Mutating a nanobody against the copper chaperone CopZ

A loop cysteine, the first of a metal-binding pair, marks the site on our target, the copper chaperone CopZ from Bacillota. All structures and binding changes here come from a structure prediction model, not from measurement.

The target sequence: MESKVLRIKDLACPDCAKNIEQVLKRNKGIFNAEVSFMTGKLTVDYDPGVINLDDIKKTVGKLGYELAE

The starting nanobody: QVQLQESGGGLVQAGGSLRLSCAASGQTDSIDYMGWFRQAPGKEREFVALIRRSGGTTYYADSVQGRFTISRDNAETTVYLQMNSLKPEDTAVYYCAAILFDPADPYVVYKYWGQGTQVTVSS

In silico complex, binder last:
């Protein structure tokens, strides 16, 4: 089980932050996702045997955002 | 599609004030948020202020809270940023942003940016 802190570039609204959390939490292998709108900080707790960091980046990318470390 | 045009940037002494404007055109009924970001040389673009179209709720970065005020006109197609008590640290290119959610999948966001307007605060 791993925890990762990432940054969402140009995170633009509070609804955007909640949408990212909700979509990530629906993925198998995600135990928690928290997004701070003001800072763009994403904290994700996940099982690397089920989902990897590239899958998380792709998921967020489909919503219109780009992750950085 | 949305087009954004900023205006009102310039050079000002520390402690002074400026008012930025951003006019939106195109499919403006689709905009869910409008706001301002800024980018100082060598830095990543950062959030400044945001206004939600529905209800008019405003949000501010901690660094500008109490000094900057975002507002909009009655038609909700122009937003303003009143910048008071300006500091040299506020020097940046200020970008207007419009945020739209995809009506077919509201989890998907589209972001539109203006060309930017320079604000320079001298000490």
């Amino acid at each position: 089980m791993e925890s990762k802190v990432l940054r969402i570039k140009d995170l633009a609204c509070p609804d955007c932050a909640k949408n990212i959390e909700q979509v990530l939490k629906r993925n198998k292998g995600i135990f928690n996702a928290e997004v701070s709108f003001m800072t763009g900080k994403l904290t994700v707790d996940y099982d690397p045997g089920v989902i990897n960091l590239d899958d998380i980046k792709k998921t967020v990318g489909k919503l219109g955002y780009e992750l950085a470390e | 599609q949305v087009q954004l045009q900023e205006s009102g940037g310039g050079l000002v002494q520390a402690g002074g004030s400026l008012r930025l404007s951003c006019a939106a055109s195109g499919q403006t009924d689709s905009i869910d948020y409008m706001g301002w970001f800024r980018q100082a040389p060598g830095k990543e673009r950062e959030f400044v202020a945001l206004i939600r179209r529905s209800g008019g709720t405003t949000y501010y970065a901690d660094s500008v809270q109490g000094r900057f005020t975002i507002s909009r006109d009655n038609a909700e197609t122009t937003v303003y940023l009143q910048m008071n008590s300006l500091k040299p640290e506020d020097t940046a290119v200020y970008y207007c942003a419009a945020i739209l959610f995809d009506p077919a999948d509201p989890y998907v966001v589209y972001k539109y940016w203006g060309q930017g307007t320079q604000v320079t605060v001298s000490s």

Numbering runs sequentially along each chain, without an antibody scheme. The target's cysteines are C13 and C16. The nanobody's three binding loops, CDR1, CDR2 and CDR3, gather around C13, while its framework residues E44 and R45 form salt bridges with target R7 and D10. Each variant is built on and compared with the baseline, the best design so far.

Problem: Binder D105, in CDR3, has no lasting contact with the target. Is it true that D to N at position 105 leaves predicted binding unaffected?

Solution: No, predicted binding rises, and this variant becomes the baseline. N105 makes no lasting contact either, so contacts do not explain the gain. Removing a negative charge may favor the loop's bound shape.

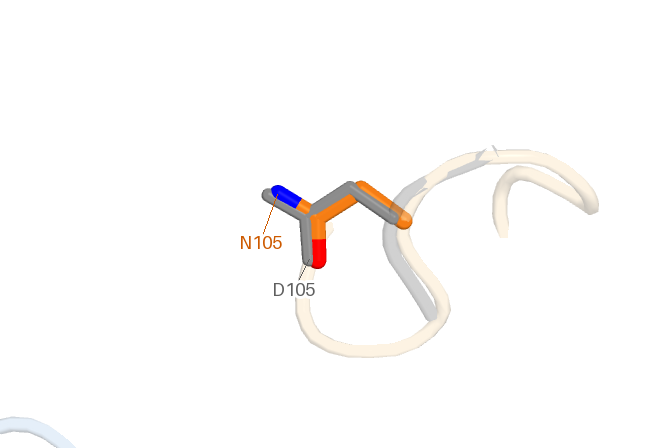
D to N at position 105, old side chain gray and new orange, with no target residue (blue in these close-ups) near enough to draw. Each close-up shows one of several predicted models, with close polar atoms joined by dashes; the text follows the consensus of the predictions, so the two can differ.

Problem: In CDR3, V109 rests against target G64 and Y65 and shares a backbone hydrogen bond with L63. After V to L at position 109, does predicted binding go down?

Solution: Yes, it goes down sharply. L109 keeps the backbone bond and touches target C16 and Y65, but not G64. Binder Y107 now leans on target Q22 and loses its hydrogen bond to R26, suggesting that the longer side chain displaces the loop.

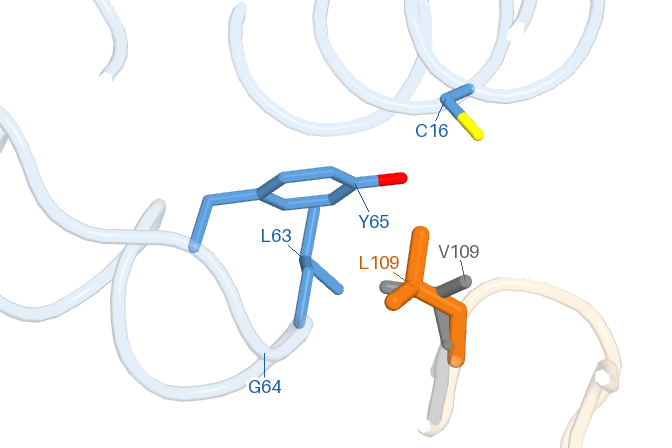
V to L at position 109, with target C16, L63, G64 and Y65.

Problem: Also in CDR3, F101 covers target C13, D15 and C16, and V108 touches L63. Could F to Y at position 101, with V to I at position 108, give a tighter hold?

Solution: No, the predicted hold is far looser. The model cannot place this variant reliably, so its contacts are unknown. The added hydroxyl may fit poorly beside the cysteines, but either mutation could be responsible.

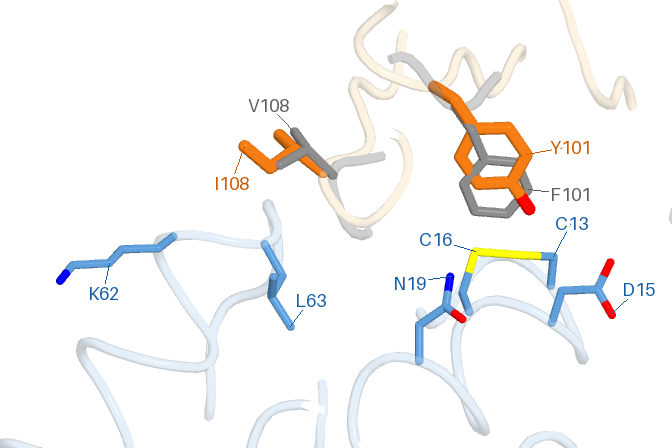
F to Y at position 101 and V to I at position 108, with target C13, D15, C16 and L63.

Problem: F to S at position 101 removes the ring over the target's cysteines, and V to T at position 109 puts a hydroxyl beside target G64 and Y65. The claim is that this variant beats the baseline. Agree or disagree?

Solution: Disagree; it is predicted to bind worse. S101 has no stable contact. T109 keeps the backbone bond, touches target C16 and hydrogen bonds to Y65, while binder K111 loses its bond to target D10. Uncovering the cysteines is a plausible cause, though neither mutation is tested alone.

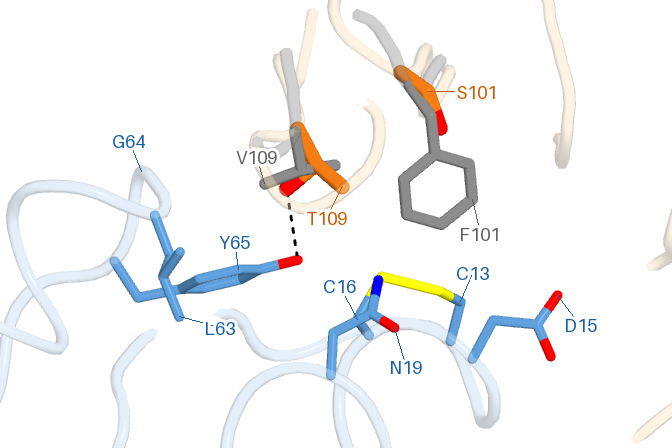
F to S at position 101 and V to T at position 109, with target C13, C16, L63 and Y65.

Problem: Y33, in CDR1, lies against target C13, P14 and D15 and hydrogen bonds to D15. Would Y to P at position 33 leave binding unchanged?

Solution: No, predicted binding drops steeply, and no trustworthy pose emerges. Proline has neither the aromatic ring nor the hydroxyl, and its constrained backbone may also distort the binder here.

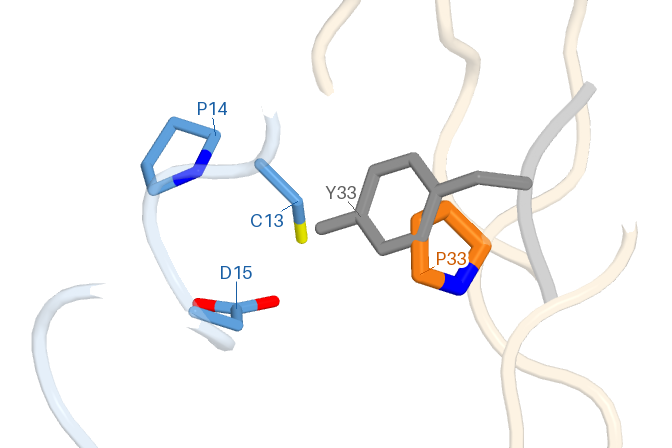
Y to P at position 33, with target C13, P14 and D15.

Problem: Return to binder F101, over target C13, D15 and C16, and binder V108, on target L63. Does binding fall after F to L at position 101 and V to H at position 108?

Solution: Yes, it falls in the model. L101 only grazes those three residues, while H108 stays on target L63 and adds a hydrogen bond to the K62 backbone. Leucine probably covers the cysteines less well than a flat ring, although the histidine may share the blame.

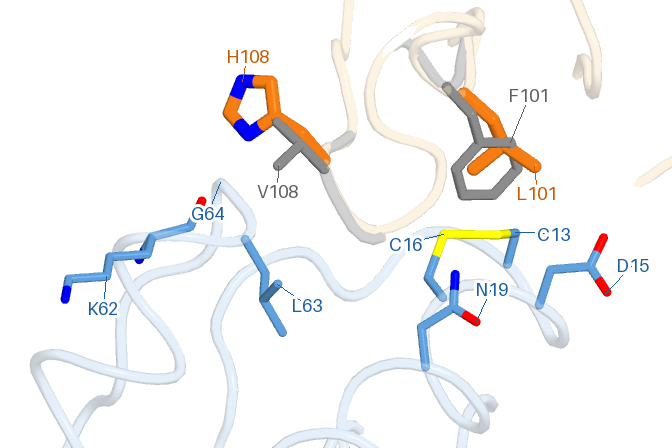
F to L at position 101 and V to H at position 108, with target C13, D15, C16, K62 and L63.

Problem: I99, in CDR3, touches target A12. Could I to L at position 99 tighten the nanobody's grip?

Solution: No, the computed grip is looser. L99 reaches both A12 and C13 of the target, but binder V109 loses contact with target G64. Since the two side chains are the same size, the position of the branch probably matters.

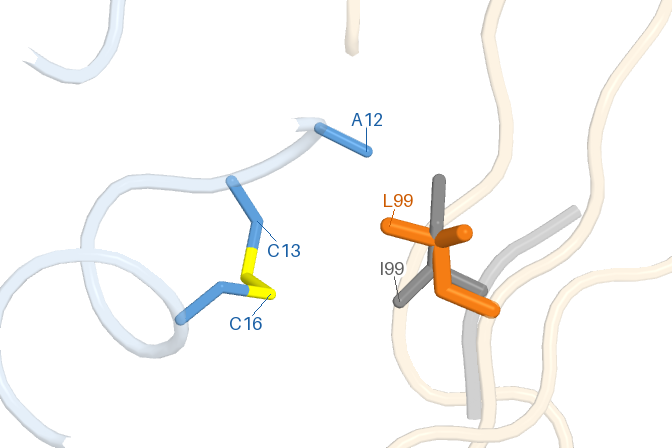
I to L at position 99, with target A12, C13 and C16.

Problem: Neither G55 in CDR2 nor L100 in CDR3 consistently touches the target. The claim is that G to D at position 55, with L to G at position 100, makes a better binder. Do you agree?

Solution: Agree, predicted binding improves, and both mutations join the baseline. Neither new residue settles against the target, and binder R52 even loses its salt bridge with target D15. The contacts do not account for the gain, and neither mutation can be credited alone.

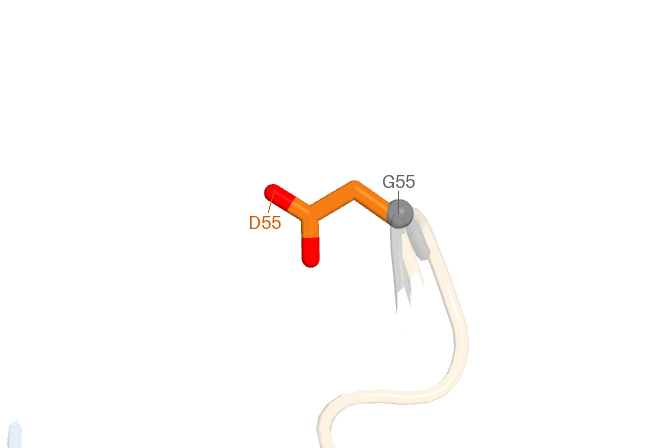
G to D at position 55, with no target residue close enough to show.

Problem: In the new baseline, Y59 of CDR2 spans target P14, F37 and M38. Is binding indifferent to Y to V at position 59?

Solution: No, it is expected to drop. V59 reaches only target F37. Binder K111 gains contact with target A12, but binder F37, L50 and F101 lose touch with target A12, F37 and D15, respectively. Valine seems too short to span this hydrophobic patch.

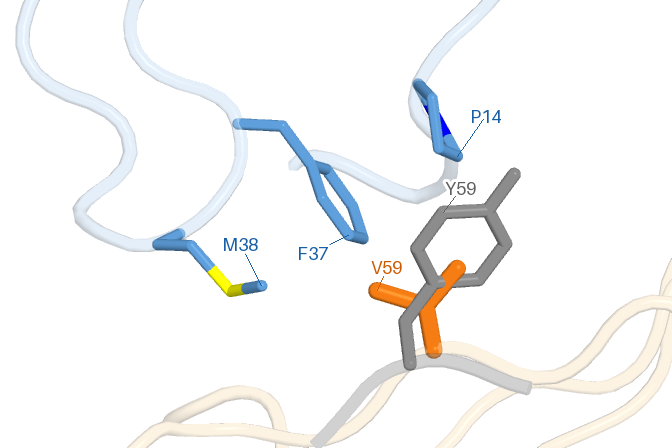
Y to V at position 59, with target P14, F37 and M38.

Problem: Y107 of CDR3 lies along a target helix at N19, V23 and R26, and its neighbor V108 touches target L63. Does binding decline with Y to R at position 107 and V to I at position 108?

Solution: Yes, the predicted decline is large. I108 still touches target L63, but R107 sits near target R26, and binder P106 loses its backbone hydrogen bond to target N19. Repulsion between the arginines is a likely cause, though this pair cannot isolate it.

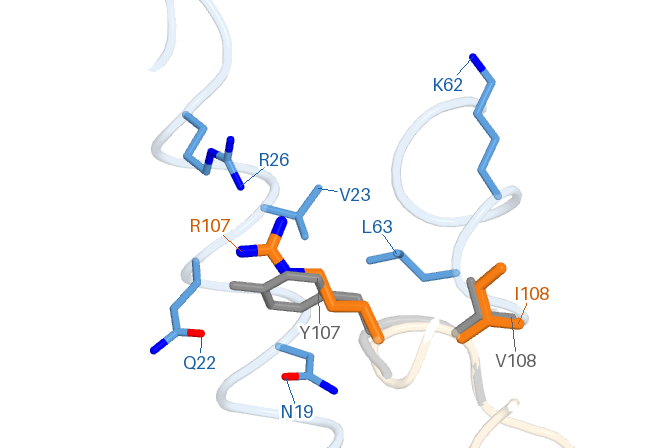
Y to R at position 107 and V to I at position 108, with target N19, V23, R26 and L63.

Problem: Y110, in CDR3, makes no persistent contact with the target. Could Y to L at position 110 strengthen the hold?

Solution: Yes, the modelled hold is tighter, and this variant becomes the baseline. L110 has no persistent contact either, leaving the gain unexplained. A smaller side chain might help CDR3 settle.

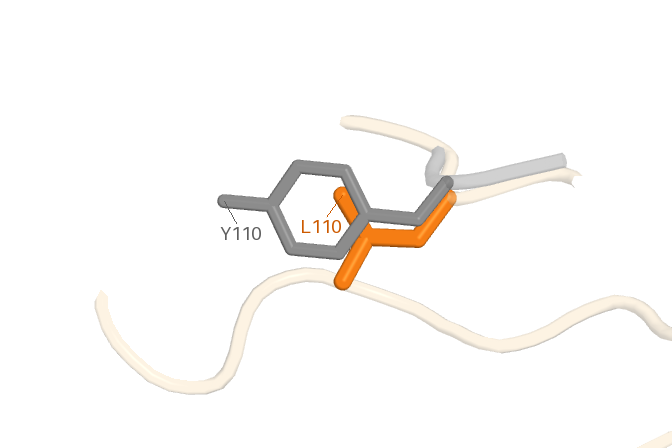
Y to L at position 110, with no target residue within drawing range.

Problem: Binder Y107 now rests on target N19 and V23 and hydrogen bonds to R26. Suppose someone claims that Y to G at position 107 improves on the baseline. Agree or disagree?

Solution: Disagree; predicted binding is far worse. The G107 backbone hydrogen bonds to target N19, while binder P106 loses that bond. Glycine leaves the helix uncovered and probably makes the loop floppier.

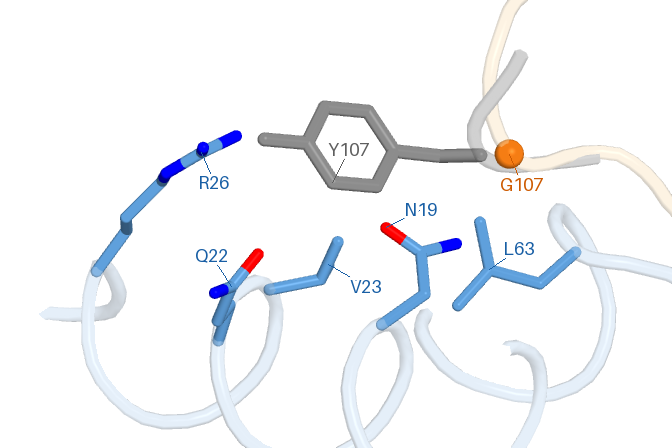
Y to G at position 107, with target N19, Q22, V23 and R26.

Problem: Binder Y33 touches target C13 and P14 and bonds to D15, while binder Y59 covers target P14, F37 and M38. Is it true that Y to F at position 33, with Y to L at position 59, leaves binding as it is?

Solution: No, computed binding drops greatly. F33 keeps only target C13, and L59 no longer reaches M38. Binder L50 also parts from target F37, and binder P106 loses its bond to N19. The missing hydroxyl at 33 plausibly matters, but so may the missing ring at 59.

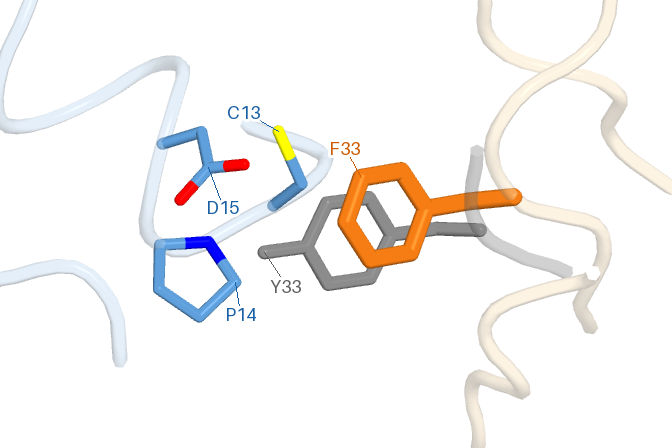
Y to F at position 33, with target C13, P14 and D15.

Problem: Take Y to R at position 107 alone, replacing the tyrosine that meets target N19, V23 and R26. Does binding go down?

Solution: Yes, predicted binding falls a long way. R107 touches target N19 and bonds to it through the backbone, but brings positive charge near R26. Binder K111 gains target Y65, while binder F101 and P106 lose target D15 and N19, respectively. Since glycine also fares badly here, losing tyrosine may be the main cost, with repulsion adding to it.

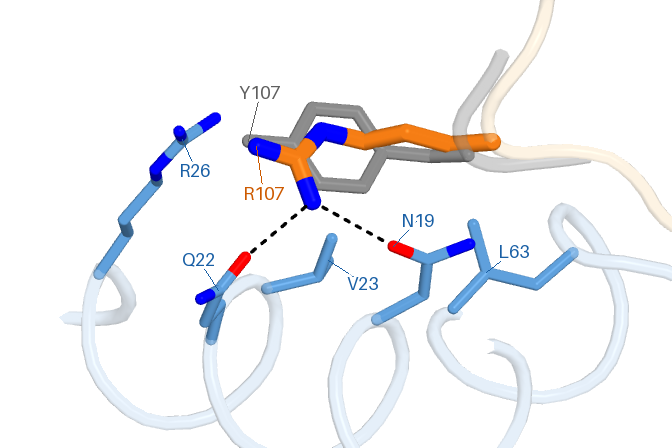
Y to R at position 107, with target N19, Q22, V23 and R26.

Problem: In CDR3, V108 touches target L63, and K111 hydrogen bonds to the backbone of target D10. Could V to W at position 108, with K to R at position 111, give a firmer hold?

Solution: No, the predicted hold is looser. W108 spreads over target K62, L63 and G64, and R111 touches Y65 and bonds to the backbones of K9, D10 and G64. Binder Y107 gains target L63, but binder P106 loses its bond to N19. The added bulk of either residue may shift the loop.

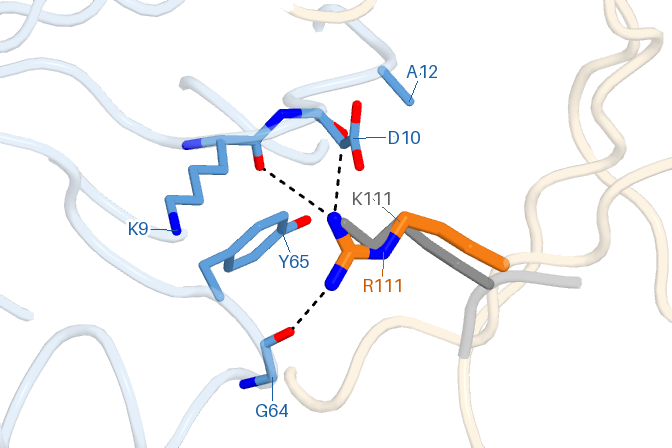
K to R at position 111, with target K9, D10, G64 and Y65.

Problem: Binder V109 touches target G64 and Y65 and bonds to the L63 backbone, as binder K111 does to that of D10. The claim is that V to P at position 109, with K to R at position 111, outdoes the baseline. Agree or disagree?

Solution: Disagree; it binds worse in the model. P109 touches only target Y65. R111 meets Y65 too and bonds to the D10 and G64 backbones, while binder F37 loses target D10. Proline lacks the amide hydrogen to donate to L63, a plausible cost, though R111 may contribute.

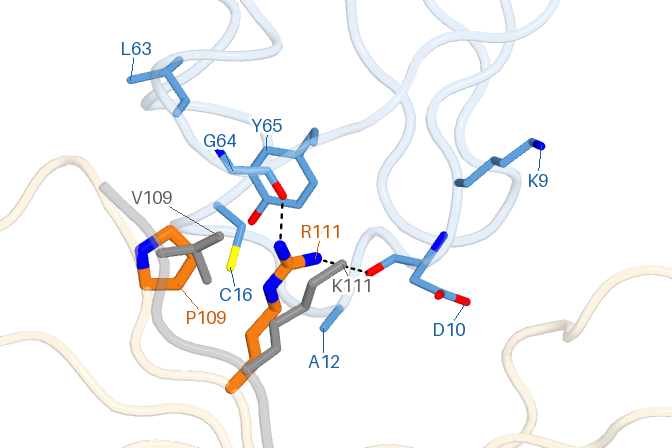
V to P at position 109 and K to R at position 111, with target D10, L63, G64 and Y65.

The best design carries G to D at position 55, L to G at position 100, D to N at position 105 and Y to L at position 110. Its interface is confidently modelled, and it is predicted to bind far better than the start.

Its sequence: QVQLQESGGGLVQAGGSLRLSCAASGQTDSIDYMGWFRQAPGKEREFVALIRRSDGTTYYADSVQGRFTISRDNAETTVYLQMNSLKPEDTAVYYCAAIGFDPANPYVVLKYWGQGTQVTVSS

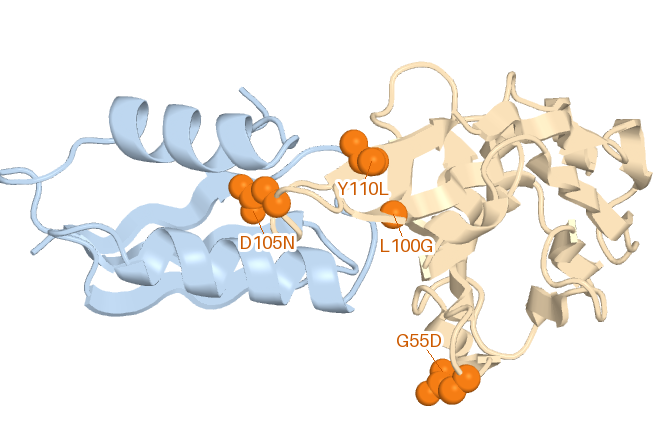
The final complex, with the target pale blue, the binder pale orange and side chains that differ from the start as orange spheres.

The predictions favor aromatic binder residues around the cysteine site: Y33 bonding to target D15, F101 over C13 and C16, Y59 across P14, F37 and M38, and Y107 along the helix. They also favor the beta-branched I99 and V109, with the latter's backbone bonded to target L63. Support for F101, V108 and K111 comes only from paired mutations, and the framework contacts are untested.

They disfavor removing those rings, placing positive charge near target R26, and putting proline at binder position 33 or 109. Extra contacts are no guarantee of improvement: every predicted gain here comes from keeping the contacting residues and changing loop positions that have no lasting contact with CopZ.